A phenylalanine on a loop, flanked by an isoleucine, marks this site on an Smr domain-containing protein from Oscillospiraceae. Nearby lies a stretch rich in arginine and glutamate. The binder is a nanobody, numbered sequentially along its chain. All structures here are modelled, and all binding effects are predicted from them rather than measured.

Target: MKAITRELNLELGRPTADEALRRLEAELEAARHMNTPLLKLIHGYGSSGKGGRIRTASRKYLLAQQEKGRIAAVVPGERFTIFDETTRRALQQYPHLRQDRDLERENMGVTFVFMRRF

Starting binder: QVQLVESGGGSVQAGGSLRLSCAASGQTSGILLLGWFRQAPGKEREGVAALSFLRGKLYYADSVKGRFTVSLDNAKNTVYLQMNSLKPEDTALYYCAAFQRRLSGGPFRDLFDYWGQGTQVTVSA

Folding the sequences together gives this model.
């Protein structure tokens, strides 16, 4: 049907970091079950740019999931640039990402999660 | 619509320096990133360094950090790659490449919209 970025706003409802992480866990399991290939997480990074608790918890969790082989790649928004090799491979597999508003923007408030290998 | 011309390649001894130039002409206003890539014989092409025009950020491959510097001359629409402390493993054909997000269509076989023809850098031991 639709070659799709599933967007998940982990800040919706102003949750604690633990609440946001539990939501991410549930959404990642749903994505695995439904064979969703790509998620874009919106988690923010704090009002001063020092790094948000949701971002920190989410990225730590995602790295652990990647090491377990449950997700293929994680691209932080600040590394979502055509210079980055993982980003280039993702853009070849998912051409719609070339039009994503955050490409080349270093948006520290988002993280891309790729469920399938390139 | 955009033309990229590299120059400044050549042969040097290990420890030497070279400065590569990438002059951009044509419809350059939409370029988001201009970067340097290199390819040695029998190896995959790899990113070396780049300048983001959107954020002003400089990117460097780990293998060249501290040795290579990217700079811009806005008046000449030219990006430079200053290469110091050159090593034999830096020997490669160096390409300038440009990315314009709004240029899209057909299959993406090559993600960068424009490439120069390359300039050879050879570093002898």
């Amino acid at each position: 049907m639709k070659a799709i970025t599933r967007e998940l706003n982990l800040e919706l409802g102003r949750p604690t970091a633990d609440e946001a992480l539990r939501r991410l866990e549930a959404e990642l399991e749903a994505a695995r079950h439904m064979n969703t290939p790509l998620l874009k997480l919106i988690h923010g990074y704090g009002s001063s740019g020092k790094g948000g608790r949701i971002r920190t918890a989410s990225r730590k969790y995602l790295l652990a999931q990647q090491e377990k082989g449950r997700i293929a790649a994680v691209v932080p928004g600040e590394r979502f640039t055509i210079f980055d090799e993982t980003t280039r491979r993702a853009l070849q597999q998912y051409p719609h990402l070339r039009q994503d508003r955050d490409l080349e923007r270093e948006n520290m408030g988002v993280t891309f999660v790729f469920m399938r290998r390139f | 619509q955009v033309q990229l011309v590299e120059s400044g390649g050549g042969s040097v001894q290990a420890g030497g320096s070279l400065r590569l130039s990438c002059a951009a002409s044509g419809q350059t206003s939409g370029i988001l990133l201009l970067g340097w890539f290199r390819q040695a014989p029998g190896k995959e092409r790899e990113g070396v360094a780049a300048l983001s025009f959107l954020r002003g950020k400089l990117y460097y491959a780990d293998s060249v950090k501290g040795r290579f510097t990217v700079s811009l001359d806005n008046a000449k629409n030219t990006v430079y790659l200053q290469m110091n402390s050159l090593k034999p493993e830096d020997t490669a054909l160096y390409y300038c490449a440009a990315f314009q997000r709004r240029l899209s269509g057909g299959p993406f076989r090559d993600l960068f919209d424009y490439w120069g023809q390359g300039t050879q850098v050879t570093v002898s031991a």

At the start, binder L33, F99, L111 and F112 gather around target I82, while binder A50 and Y59 cover target F83. Binder K57 forms a salt bridge with target E106.

## Round 1

Introduced into this binder, G30->D + L33->V + L54->I + D113->N is a large predicted setback for binding. In the starting design, binder L33 (CDR1) rests on target I82 and binder L54 (CDR2) on target E104 and R105, while the other two positions have no steady contact. The variant cannot be placed reliably, so no single mutation can be blamed.

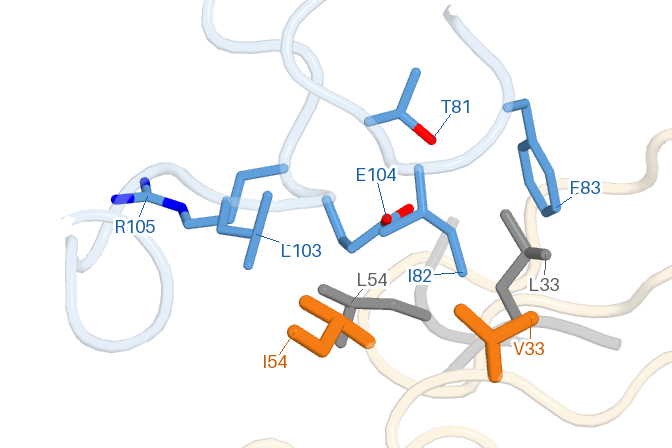
L33->V + L54->I near target I82, E104 and R105, with old side chains gray, new ones orange and target residues blue. In every panel, a dashed line is a polar contact in that particular model; the discussion ignores those that don't recur across predictions.

## Round 2

Variant L32->Y + S52->L + L103->R + L111->F gives a large loss of predicted affinity. Binder L111 in CDR3 nestles among target I82, R88, L91 and Q92, whereas the other three make little or no contact. A rigid ring may fit that niche poorly, but there is no dependable pose to check.

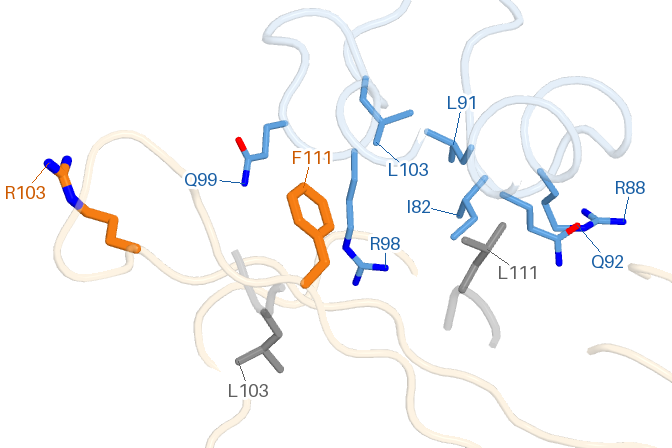
L111->F + L103->R laid onto the earlier pose, with target I82, L91, Q92 and R98.

## Round 3

Versus the incumbent, L54->F + F99->W + F108->H + L111->D is predicted to bind worse, and its pose is uncertain. All four original side chains touch the target, including binder F99 on target I82, L103 and E104, and binder F108 on target R98. Burying aspartate's charge beside target I82 and L91 is one plausible cost.

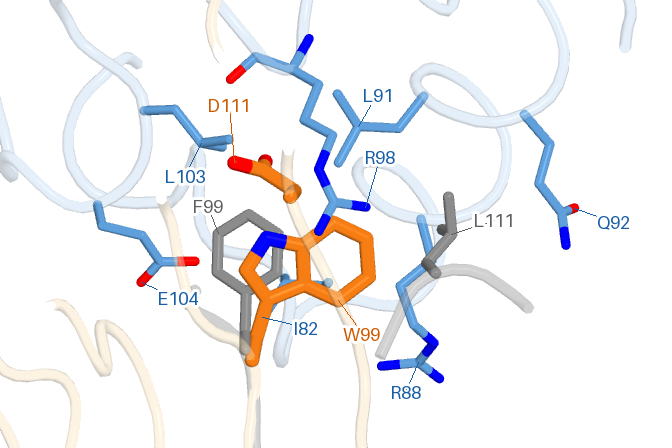
F99->W + L111->D laid onto the earlier pose, with target I82, L91, L103 and E104.

## Round 4

The binder is altered by R55->G + Y59->F. Its predicted grip loosens sharply, leaving no clear pose. In the incumbent's CDR2, R55 lies against target R105, and Y59 contacts target T81 and F83 while hydrogen-bonding to E106. The mutations remove a whole side chain and a hydroxyl, and their effects cannot be separated.

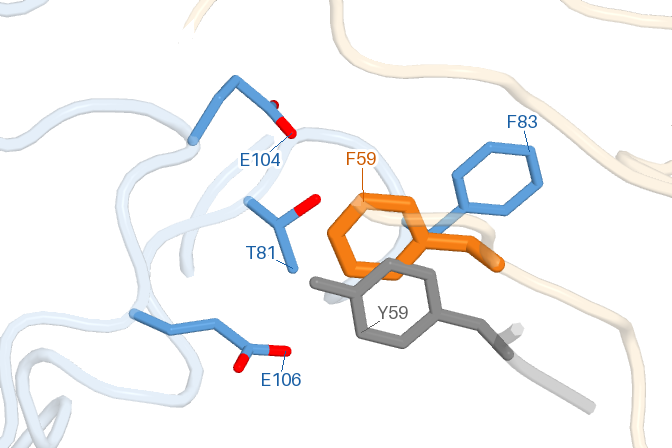
Y59->F beside target T81, F83 and E106.

## Round 5

Introducing L33->N + L103->Y is a large setback for predicted binding. Binder L103 has no steady partner, but binder L33 touches target I82, and a polar amide probably suits that hydrocarbon surface poorly. The variant's own contacts are unresolved.

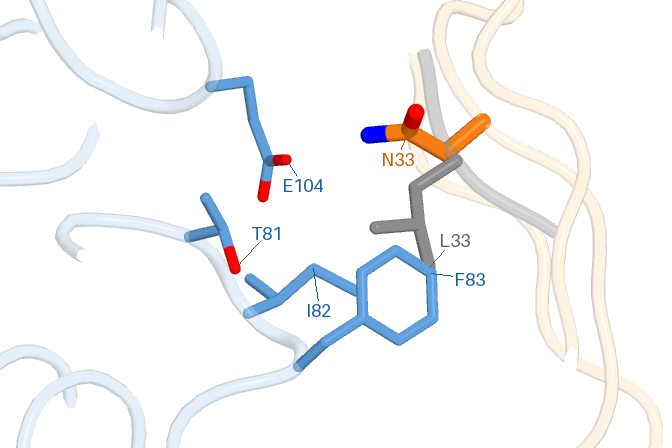
L33->N beside target I82 and F83.

## Round 6

Variant L32->M + L33->Y shows a loss of predicted affinity, so the starting design remains the incumbent. Of these two CDR1 leucines, only L33 has a steady contact, with target I82. Tyrosine's hydroxyl may sit awkwardly there, though without a reliable pose the cause stays open.

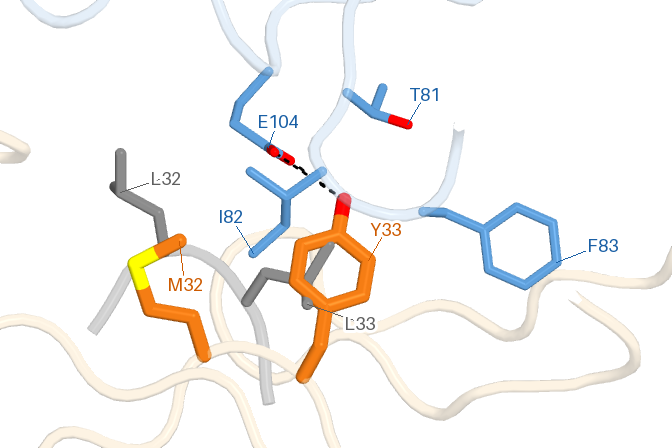
L32->M + L33->Y near target I82, F83 and E104.

## Round 7

Versus the incumbent, L33->V + L54->I is predicted to bind better, and both mutations are carried forward. Binder V33 touches target F83 as well as I82, while binder I54 keeps target R105 but leaves E104. Elsewhere, binder S52 gains a hydrogen bond to target E104, binder R55 gains a salt bridge to target E106, and like charges move apart. The beta-branched side chains may let the loops seat more comfortably.

This pair is also part of round 1, which points to G30->D, D113->N or both as the source of that loss.

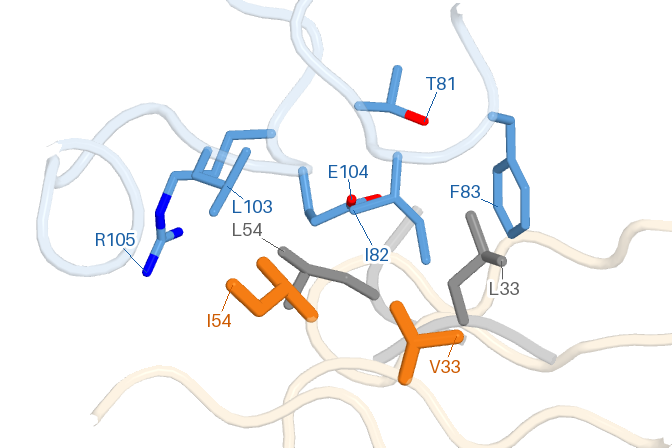
L33->V + L54->I with target I82, F83, E104 and R105.

## Round 8

The binder is altered by R55->T + Q100->H. Its predicted grip tightens, and this becomes the incumbent. Binder T55 still touches target E106, though the salt bridge and the contact with target R105 are gone. Binder H100 keeps the backbone hydrogen bond to target R98.

Binder L32 and I54 now meet target E104, and binder R101 gains a backbone hydrogen bond to target Q99, while the bond from binder S52 is lost. Removing a positive charge beside target R105 may help, but neither mutation is tested alone.

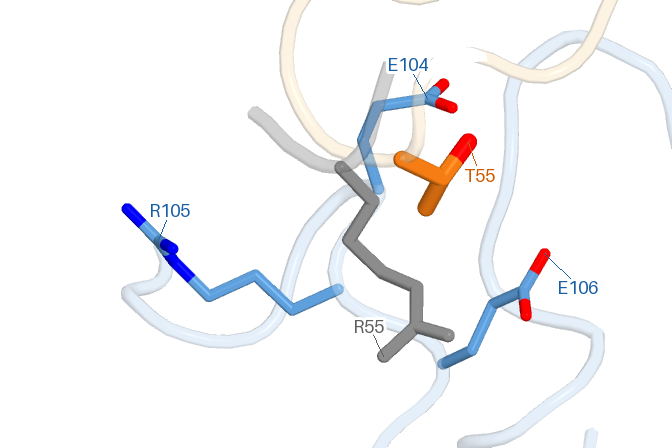
R55->T beside target E104, R105 and E106.

## Round 9

Introduced into this binder, R101->L + D113->T is a large predicted setback. In the incumbent's CDR3, R101 hydrogen-bonds to the backbone of target R98 and D100, and D113 forms a salt bridge with target R98. No trustworthy pose emerges, but leucine's side chain cannot donate hydrogen bonds and threonine has no charge, so both links are probably lost.

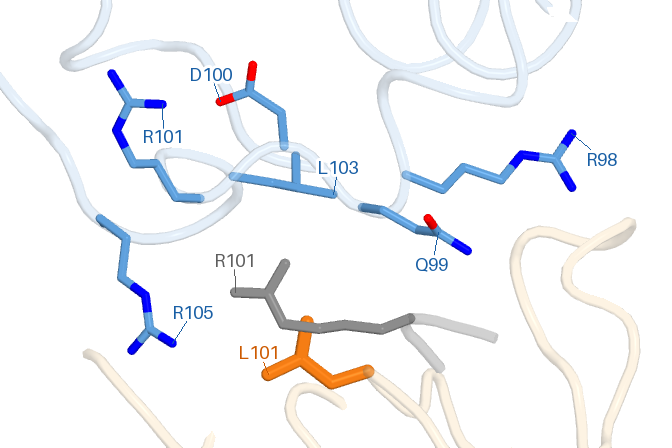
Binder R101->L near target R98, Q99 and D100.

## Round 10

Variant T55->M + F99->L brings a steep loss of predicted affinity. Binder F99 spans target I82, L91, R98, L103 and E104, of which leucine reaches only I82 and R98. Binder M55 touches target R105 instead of E106, and binder L32 loses its packing. An underfilled centre is a likely explanation, although the methionine may contribute.

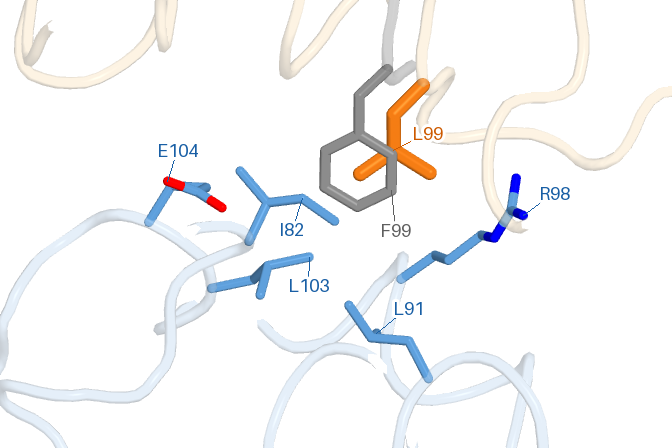
F99->L among target I82, L91, R98, L103 and E104.

## Round 11

Versus the incumbent, V33->I + H100->T + L103->P + R109->S is predicted to bind about equally well and is not kept. Binder I33 meets the same target residues as valine, binder T100 and P103 preserve the contacts with target R98, and position 109 still only grazes target Q92. Apart from binder L111 slipping off Q92, little changes.

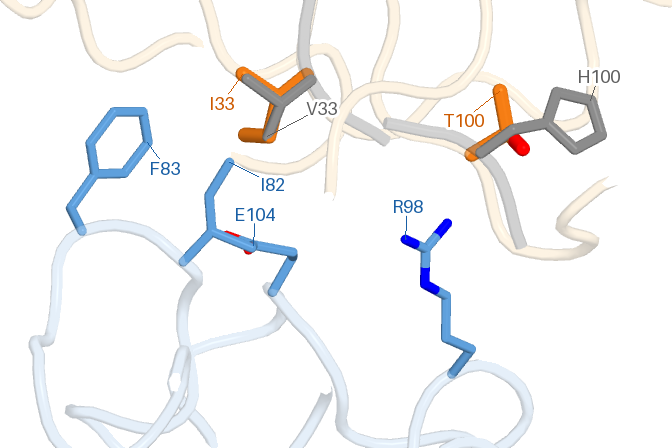
V33->I + H100->T with target I82, F83, R98 and E104.

## Round 12

The binder is altered by F99->Y + R102->Y. Its modelled grip loosens greatly, and the pose becomes uncertain. Binder R102 only brushes target R98 and Q99, so suspicion falls on position 99, where a hydroxyl would enter the nonpolar surroundings of target I82, L91 and L103.

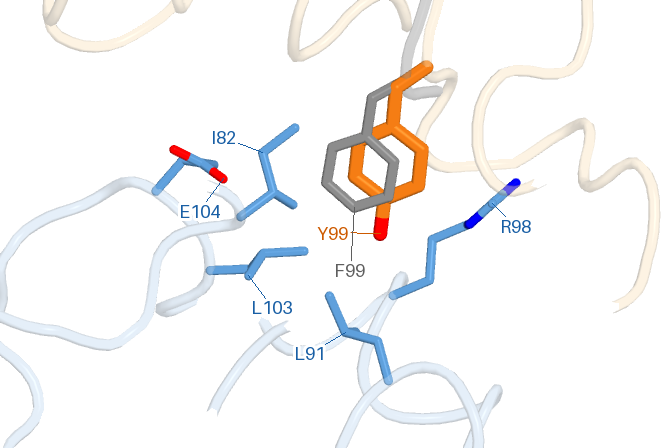
F99->Y among target I82, L91 and L103.

## Round 13

Introducing F99->D + D113->G is a major setback for predicted binding. The binder trades its central aromatic ring for a short charged group and loses the carboxylate that pairs with target R98. Either could account for the result, and no reliable pose distinguishes them.

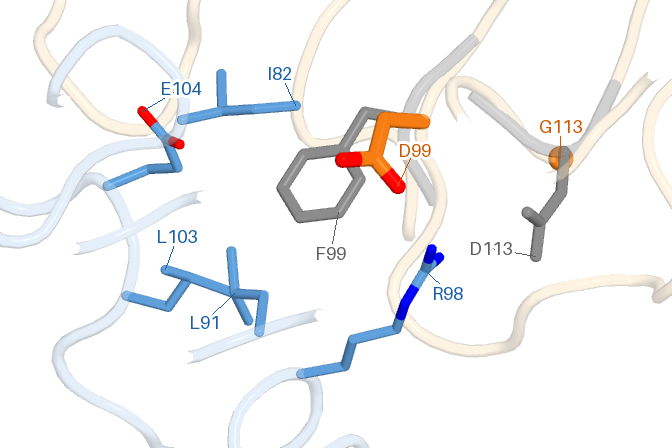
F99->D + D113->G laid onto the earlier pose, with target I82, L91 and R98.

## Round 14

Variant V33->W + Y59->R comes out near parity in predicted affinity, and the incumbent stays. Binder W33 retains target I82, F83 and E104 and adds a hydrogen bond to E104, while binder R59 still lies against target F83. Binder A50, T55 and L111 lose contacts, perhaps offsetting the new bond. Position 33 evidently has room for a large side chain.

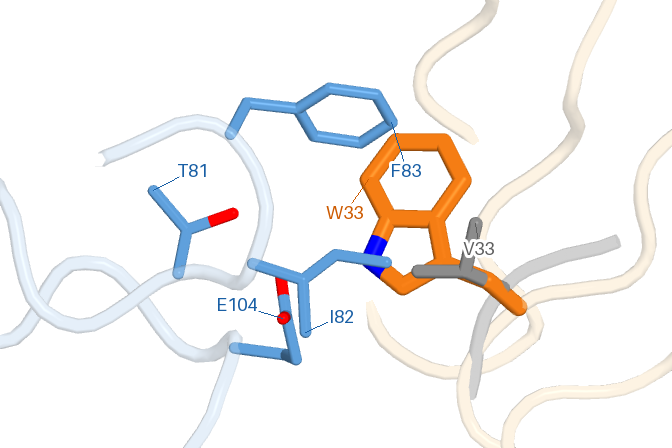
V33->W beside target I82, F83 and E104.

## Round 15

Versus the incumbent, R101->S + R109->K is predicted to bind far worse. Binder S101 only skims target R98 and Q99, without arginine's hydrogen bonds to the target backbone. Binder K109 loses a marginal contact with target Q92. Since position 109 accepts serine in round 11, the loss of binder R101 is the likelier cause.

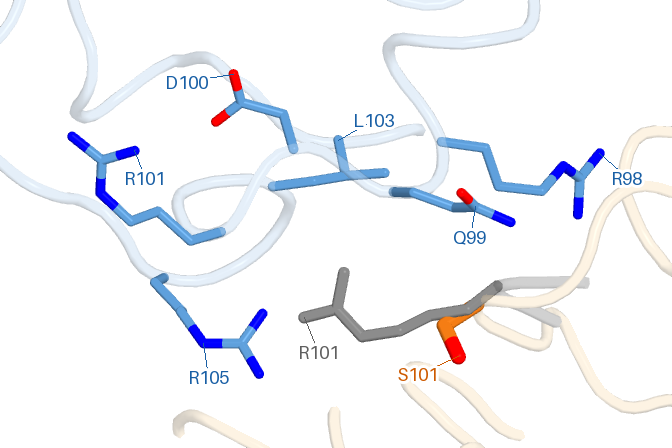
Binder R101->S near target R98, Q99 and D100.

## Round 16

The binder is altered by H100->T + R102->N + F108->G + R109->D. Its predicted grip tightens, and all four CDR3 mutations are kept. Binder D109 gains a backbone hydrogen bond to target Q92, and binder T100 preserves the one to target R98. Positions 102 and 108 make little or no contact before or after, while binder L103 shifts from target R98 to Q99.

A less positive loop may suit this arginine-rich surface, and glycine may help it settle, but no mutation can take individual credit.

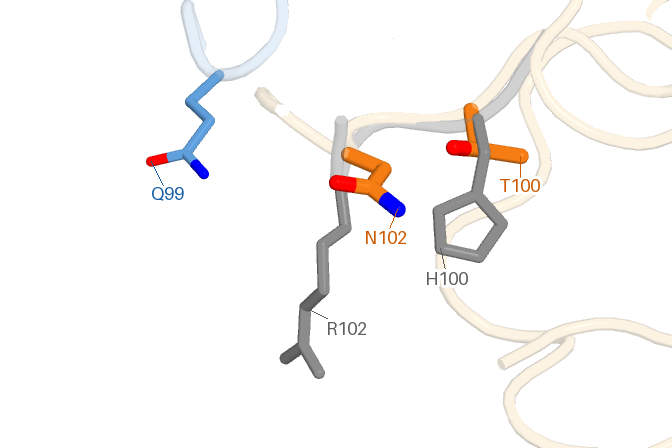
H100->T + R102->N near target Q99.

## The resulting design

The best design is that of round 16, predicted to bind far better than the start and with a confidently modelled interface. It carries L33->V + L54->I + R55->T + Q100->T + R102->N + F108->G + R109->D.

Final binder: QVQLVESGGGSVQAGGSLRLSCAASGQTSGILVLGWFRQAPGKEREGVAALSFITGKLYYADSVKGRFTVSLDNAKNTVYLQMNSLKPEDTALYYCAAFTRNLSGGPGDDLFDYWGQGTQVTVSA

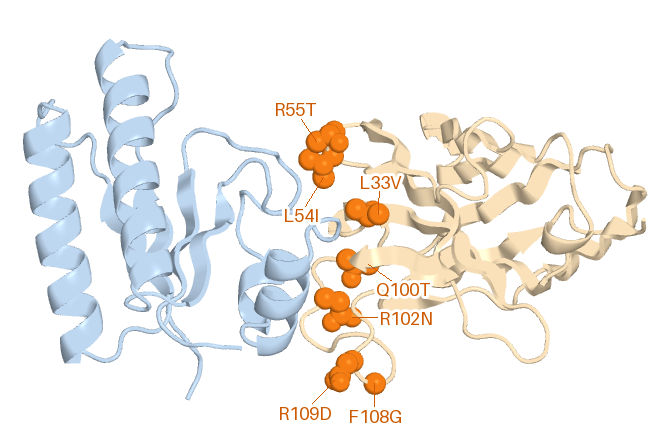
The whole final complex, with the target pale blue, the binder pale orange and side chains that differ from the start as orange spheres.

## What this target wants

The predictions favor nonpolar cover for target I82, F83 and L91, supplied by binder F99, L111 and F112 together with V33, A50 and Y59. Phenylalanine appears to suit position 99 best, since every variant replacing it does worse, though always alongside other mutations. Position 33 is more forgiving, accepting isoleucine or tryptophan.

Around that core, they favor binder R101 for hydrogen bonds to the target backbone and binder D113 opposite target R98. Binder K57 pairs with target E106 but is never varied. The preferred designs have compact, branched residues at binder positions 54 and 55, and the best has less positive charge at the edge of CDR3. Position 100 acts through its backbone and takes several side chains.

The predictions argue against polar or charged groups at binder positions 99 and 111, a bulky ring at 111, asparagine or tyrosine at 33, and giving up the binder's R101 or D113.